Reading mutations in a nanobody against a thioredoxin domain protein

The surface this nanobody covers combines a helix, acidic loops and an exposed strand whose backbone is available for hydrogen bonding. It belongs to a thioredoxin domain-containing protein from Microbulbifer. Every structure here, and every judgement that a mutation helps, hurts or changes nothing, is computed rather than measured.

The target sequence: MKITLVKKILADGSPCAKCRDVQQKLEENDQLRFIDQTLIADMRDEQSPGLQLARKYNVERAPFFVVEEEGREPQIYTVYFKLVKDVLQKKAEESKLAS

The starting nanobody, numbered sequentially rather than by an antibody scheme: QVQLQESGGGLVQPGGSLRLSCAASGDFSSIYRVGWYRQAPGHQRELVAVKYSGRTIEYTESVKGRFTISRDNARKMVYLQMNSLKPEDTAVYYCNAKGHRIEYYTIRPVEYWGQGTQVTVSS

Here is the predicted structure of the unmutated complex.
């Protein structure tokens, strides 16, 4: 399982507020260990990998998560608490002294 | 980048105490997990203790109640207080850290290791 977080930088160069809130929740709950990479979607740079990923999955909201499992379609999460319920709680139960 | 340097190992009698220190250089604020591993001759390296930047702290069963991991962000230090030491605790102890490295628009996990410090518990 691979989990990618995509965060947005706005056209004025500031980070998006919801992205900051979600980042803080991940840090406070010791969930950063489950994030395999974070890609930046910079509105000032069309080449930024986060924007490329947003276009690939046709996602307009930020932040979002891409959850990839071998042999399955990628799952897109735009709601942090749904990612926690569907994915992160299970990974935490399976993982002891890991990551 | 982060570099880790252990100190505080040595020879101690059973029942004694040692405090291991791990000095970090570089971007310590990017570290979300610190830990201690140990390796005895002829054995695989095993996890001893971990501390996440949140509230999670975990110990392997054989050291619970005897060892305490702590982190000092201002001093860029990680500690392992080892009390009630036993001969079975004899090993090389390694400081370990996991954090993030930012390259262009990508943030990826990264792991760092110290060189190890010898702890010997014998009468």

The binder's CDR3 runs along the target strand, with Tyr105 and Ile107 pairing backbone to backbone with target Ile40 and Thr38. CDR2 gathers around target Asp30, while Tyr32 of CDR1 rests against target Leu32 and Arg33. Each mutant is made from, and compared with, the best design so far, called the reference.

If we introduce R108Q/P109V in CDR3, should we expect the binder to improve? No, expect a large decline. Arg108 hydrogen bonds to target Gln37, whereas glutamine only grazes Asp36 and Gln37. Valine at 109 makes as little contact as proline, and binder Tyr32 loses its packing against target Leu32. The loop may have shifted, but neither mutation can be blamed alone.

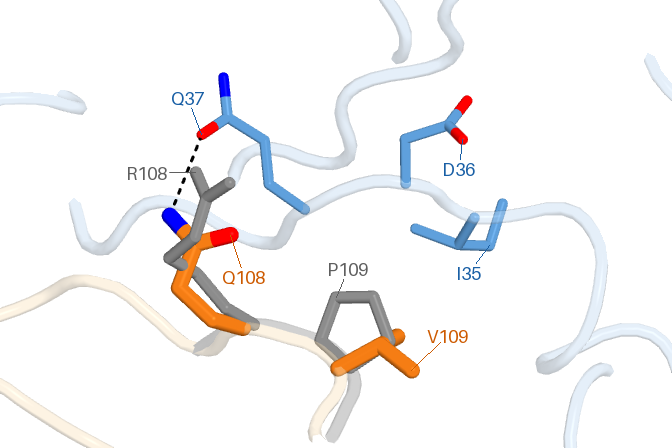
R108Q/P109V beside target Ile35, Asp36 and Gln37, with old side chains in gray, new ones in orange and target residues in blue. Only one of the repeated predictions is pictured each time, with dashes for its possible hydrogen bonds; a bond that most other predictions lack is treated as absent in the text.

What's the verdict on E58D/Y105H? Neutral, with predicted binding about unchanged. The shorter aspartate in CDR2 gives up Glu58's contacts with target Leu97. Histidine keeps what Tyr105 does, nestling among target Ile40, Asp42, Asp45, Ser48 and Pro49 and hydrogen bonding to Asp42. Another polar ring apparently serves here.

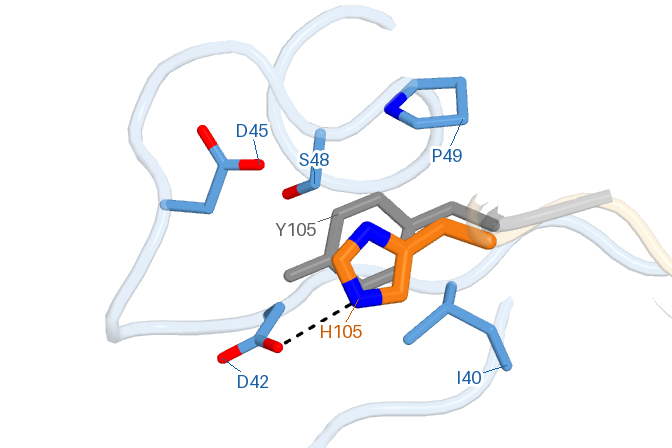
Y105H among target Ile40, Asp42, Asp45, Ser48 and Pro49.

Is binding preserved, improved or reduced following Y32G/Y105D? Sharply reduced, by prediction. The mutant cannot be placed reliably, so its contacts are unknown. Two packing rings disappear, and aspartate at 105 would face target Asp42 and Asp45, where repulsion is plausible.

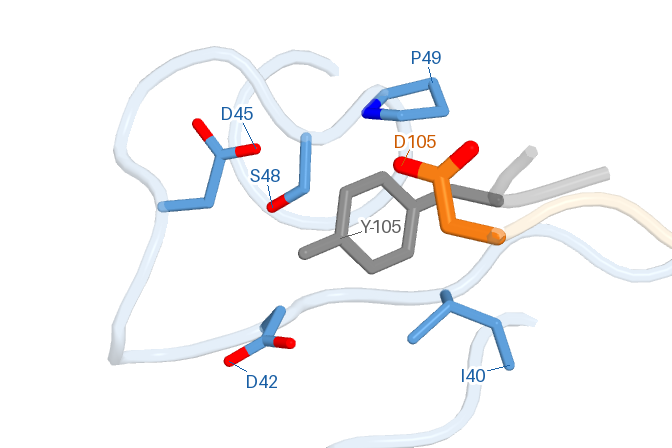
Y105D laid onto the reference pose, near target Ile40, Asp42 and Asp45.

How does G54D/I107L stack up against the reference? Far behind in computed binding, again without a trustworthy pose. In the reference, the backbone of CDR2's Gly54 bonds to target Asp30, so an acid there may crowd or repel its partner. Leucine could also disturb the CDR3 strand pairing.

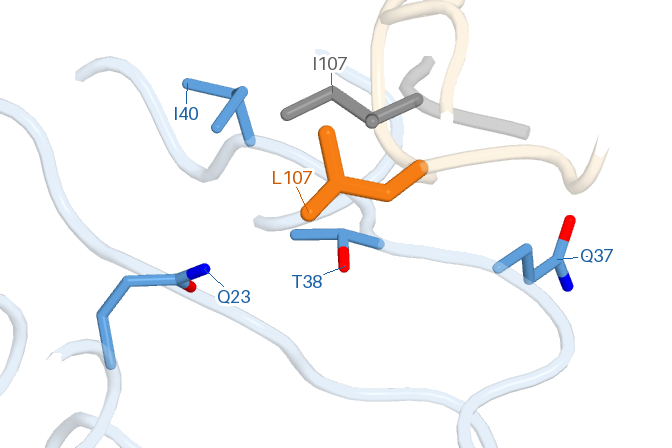
I107L laid onto the reference pose, near target Gln23, Gln37, Thr38 and Ile40.

Suppose you are deciding whether to order R55P/I107E: does it bind better or worse? Better, the prediction says, and it becomes the reference. Proline in CDR2 gives up Arg55's backbone bond to target Asp30, while glutamate keeps isoleucine's pairing and packing with Thr38. These contacts do not explain the gain. Proline might steady its turn, or glutamate might be attracted to nearby target Lys7.

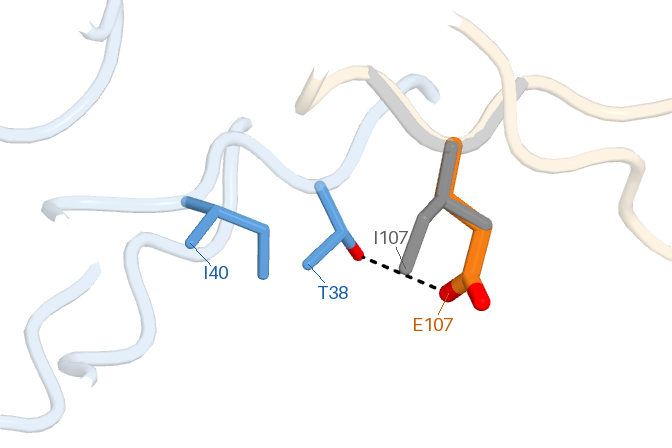
I107E beside target Thr38 and Ile40.

Should we expect I102A in CDR3 to help? Yes, improvement is expected, and the mutation is carried forward. Neither residue holds a steady contact with the target, but binder His100 gains a hydrogen bond to the backbone of target Ile35. The smaller side chain may let the loop settle differently.

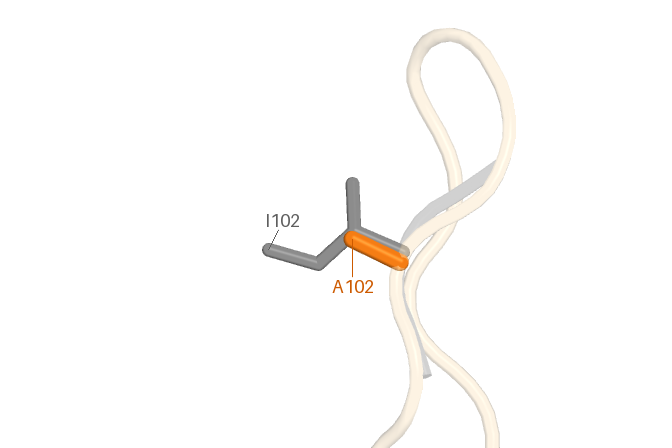
I102A, with no target residue close enough to draw.

What should we make of Y52R/P109R? It is unfavourable, with weaker predicted binding. Both arginines form salt bridges, Arg52 with target Asp30 and Arg109 with Asp36, and both add hydrogen bonds. However, Arg52 puts positive charge beside target Arg33, the tyrosine's former hydrogen bond partner, and binder Gly54 and Thr56 lose their bonds to Asp30. The new contacts seem not to repay that disruption.

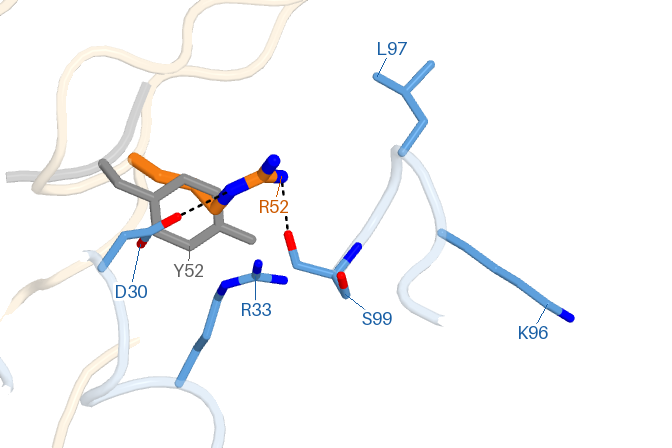
Y52R near target Asp30, Arg33, Leu97 and Ser99.

Does binding hold, rise or fall with Y32N/E107D? It is predicted to fall steeply. Asparagine merely brushes target Leu32, where tyrosine lies against both Leu32 and Arg33. Asp107 keeps the contacts with target Thr38, but binder His100 loses its bond to Ile35. The missing ring is a plausible contributor.

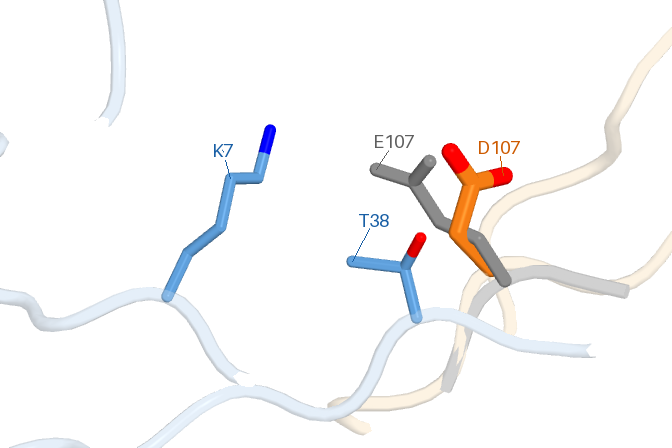
E107D, from the double mutant, beside target Lys7 and Thr38.

Where does P55Y stand against the reference? Far behind, as modelled. Tyrosine restores a backbone bond to target Asp30, which proline hardly reaches, so the contacts do not account for the loss. A bulky ring may suit this turn poorly.

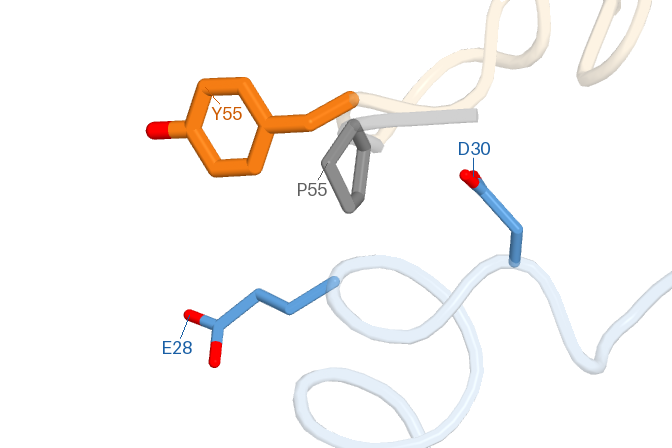
P55Y near target Glu28 and Asp30.

Would E107D alone bind better or worse? Worse, by prediction. Pairing and packing with target Thr38 persist and the charge is the same, which points to length: aspartate may reach less well toward target Lys7. The decline is smaller than with Y32N/E107D, suggesting that Y32N does harm of its own.

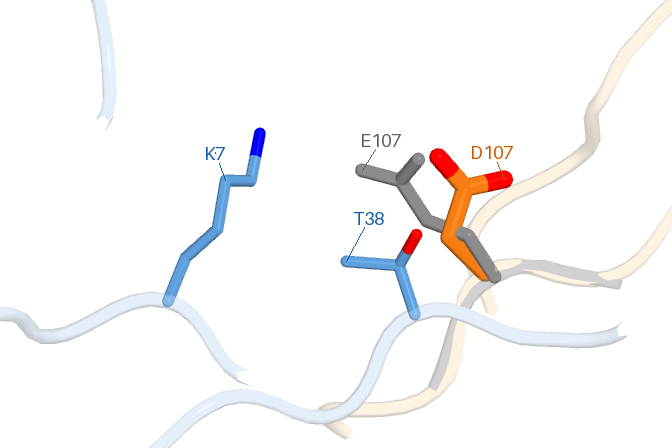
E107D alone, beside target Lys7 and Thr38.

If we introduce Y105F, should the binder improve? No, expect a decline. Phenylalanine retains the packing and the backbone bond with target Ile40 but lacks the hydroxyl that bonds to Asp42. Since histidine keeps that bond and is tolerated alongside E58D, this site seems to want a ring that can donate a hydrogen bond.

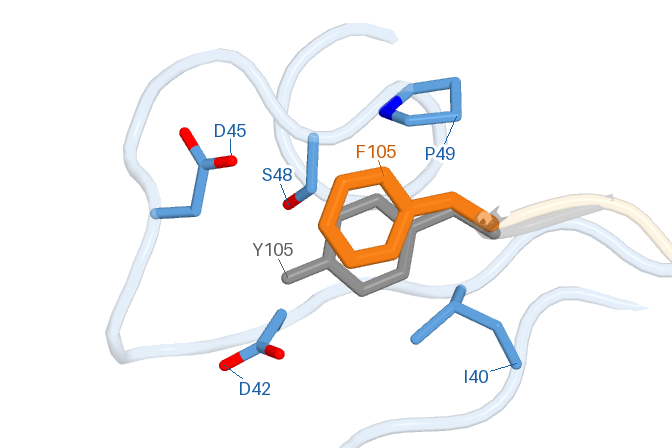
Y105F among target Ile40, Asp42, Asp45, Ser48 and Pro49.

What's the verdict on P55S? Neutral in the computation, so proline stays. Serine regains the backbone bond to target Asp30, as tyrosine does, with no evident benefit. That bond therefore seems not to decide matters, and compactness may count for more here than proline's rigidity.

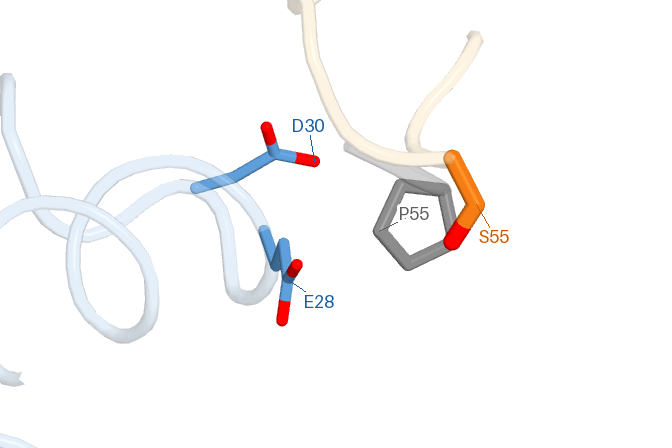
P55S near target Glu28 and Asp30.

Is binding preserved, improved or reduced after Y32F/S53V? Preserved, according to the prediction, and the reference stands. Phenylalanine covers target Leu32 and Arg33 as tyrosine does, and CDR2's Val53, like serine, only skims Glu27 and Asp30. Binder Tyr52 loses its hydrogen bond to Arg33 at no apparent net cost.

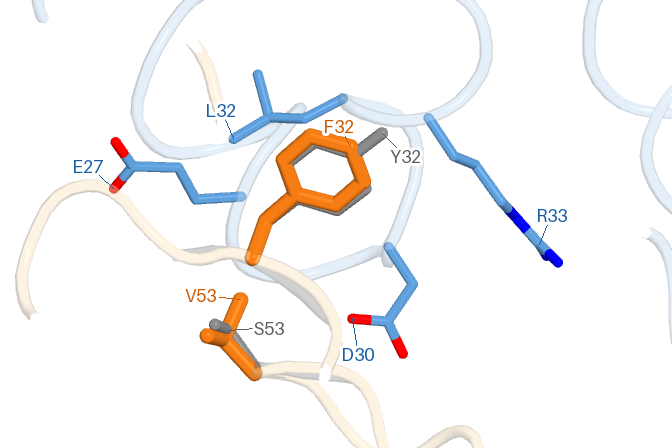
Y32F/S53V near target Glu27, Asp30, Leu32 and Arg33.

How does G54K/T106E compare with the reference? Its predicted binding trails badly. Lys54 forms a salt bridge with target Glu28, but glycine's backbone bond to Asp30 goes, along with all of binder Thr56's contacts there. Glu106 still lies against target Leu39, a hydrophobic neighbour that may suit a charge poorly. Either mutation could be responsible.

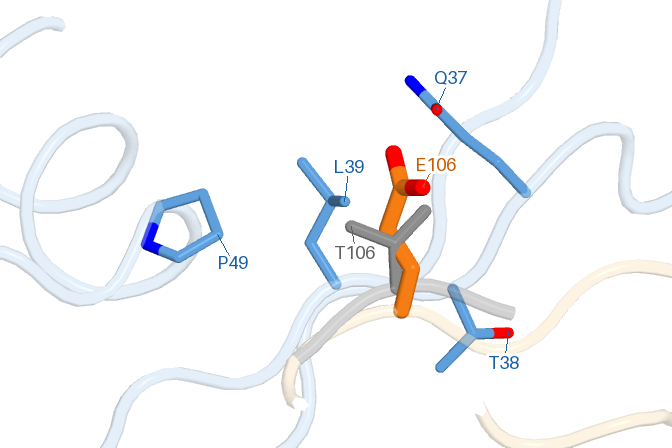
T106E near target Gln37, Thr38, Leu39 and Pro49.

If you ordered Y52Q/E58Q, would you get a better or a worse binder? A much worse one is expected. Gln52 still touches target Asp30 but loses tyrosine's hold on Arg33, and Gln58 drops an already faint contact. A new bond from binder Ser53 to the backbone of target Glu27 apparently cannot compensate. The lost ring is the likelier cause, though it is not tested alone.

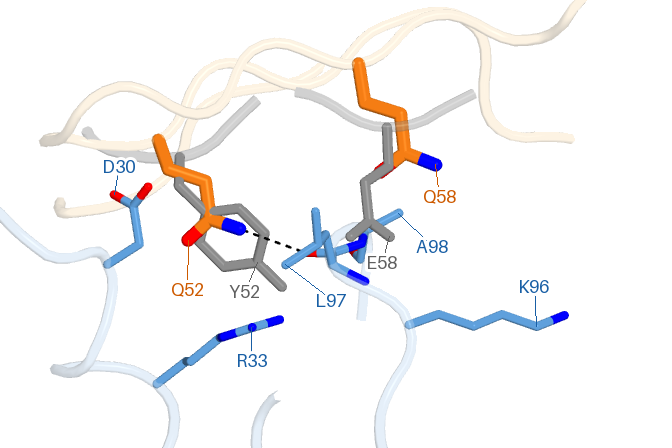
Y52Q/E58Q near target Asp30, Arg33, Lys96, Leu97 and Ala98.

Can we expect a gain from G54S/P55S? No, expect a large loss, with no dependable pose to inspect. Because P55S alone is neutral, suspicion falls on G54S, at least in this pairing. Glycine may allow a backbone shape or a close approach to target Asp30 that even serine prevents.

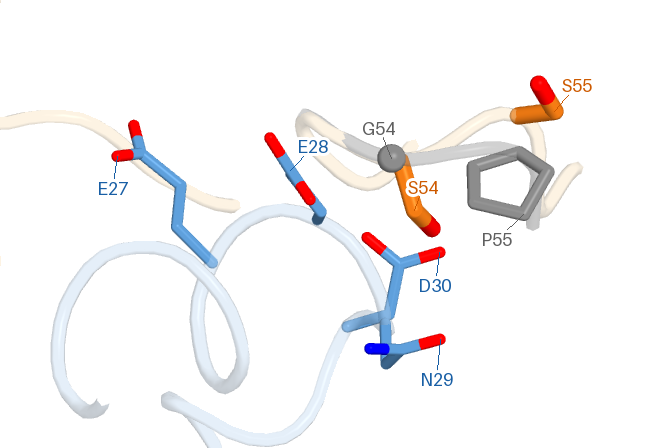
G54S/P55S laid onto the reference pose, near target Glu27, Glu28, Asn29 and Asp30.

How should we judge S29D in CDR1? As neutral, with modelled binding about the same, and it is not kept. Neither serine nor aspartate engages the target steadily, which fits that indifference.

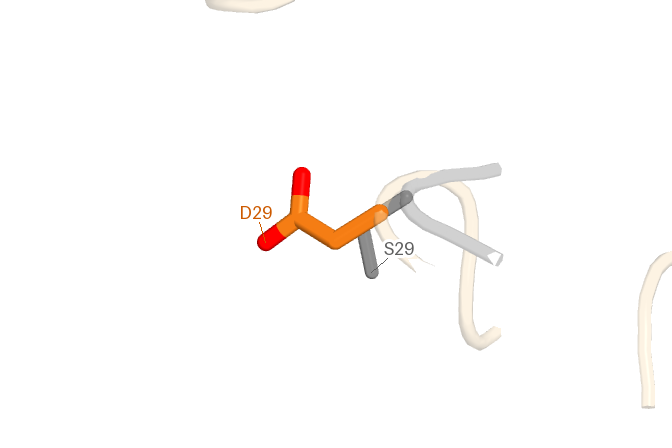
S29D, with no target residue close enough to draw.

Is binding preserved, improved or reduced by T106V/R108L? Improved, in the prediction, and this becomes the reference. Valine replaces threonine's hydroxyl with a methyl group and stays against target Leu39. Leucine trades arginine's hydrogen bond to target Gln37 for packing, and binder Ser53 now rests on Glu27. A more hydrophobic face on this CDR3 strand plausibly helps, though the credit belongs to the pair.

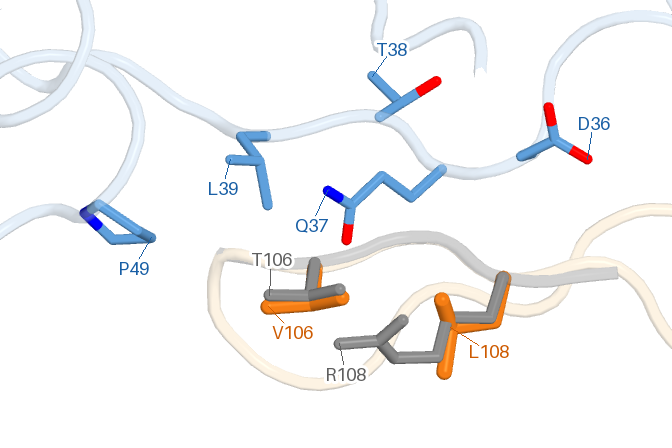
T106V/R108L along target Asp36, Gln37, Thr38 and Leu39.

How does Y32F alone stack up against this reference? Roughly level in predicted binding, so tyrosine stays. Both rings lie against target Leu32 and Arg33, suggesting that the hydroxyl, unlike that of binder Tyr105, is dispensable.

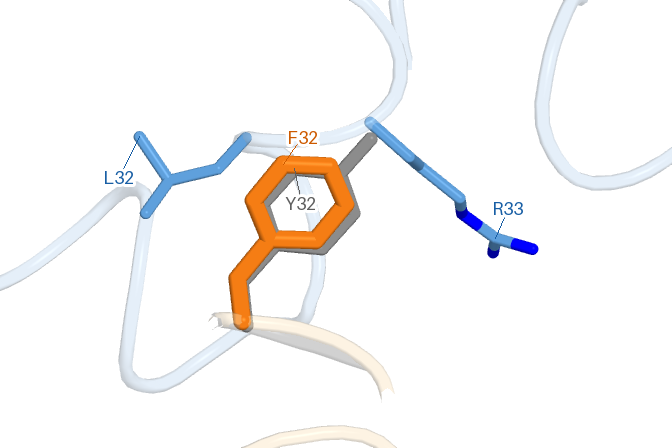
Y32F against target Leu32 and Arg33.

The best design carries R55P/I102A/T106V/I107E/R108L and is predicted to bind far better than the start, with a confidently modelled interface. Its sequence: QVQLQESGGGLVQPGGSLRLSCAASGDFSSIYRVGWYRQAPGHQRELVAVKYSGPTIEYTESVKGRFTISRDNARKMVYLQMNSLKPEDTAVYYCNAKGHRAEYYVELPVEYWGQGTQVTVSS

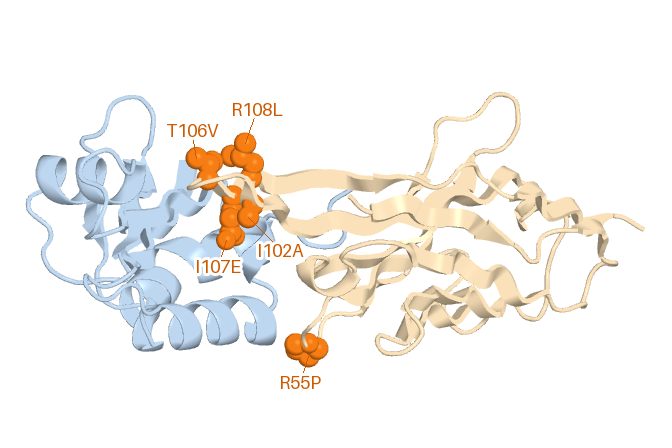
The final complex, with the target in pale blue, the binder in pale orange and side chains that differ from the start as orange spheres.

Against this target, the predictions favor a CDR3 that pairs with the strand at Thr38 and Ile40. Binder position 105 wants a hydrogen-bonding ring, and in the final design its tyrosine reaches both target Asp42 and Asp45. Hydrophobic residues at 106 and 108 are favored together, against target Leu39 and Gln37. At 107 glutamate is preferred to aspartate and ends up in a salt bridge with target Lys7. Alanine does better than isoleucine at 102, apparently indirectly.

Around target Asp30, Leu32 and Arg33, the predictions favor aromatic rings at binder positions 32 and 52, glycine at 54, a compact residue at 55, and intact hydrogen bonds from Thr56 to Asp30. They argue against removing those rings, giving position 54 a side chain, placing a bulky ring at 55, or gaining salt bridges at the expense of the network around Asp30.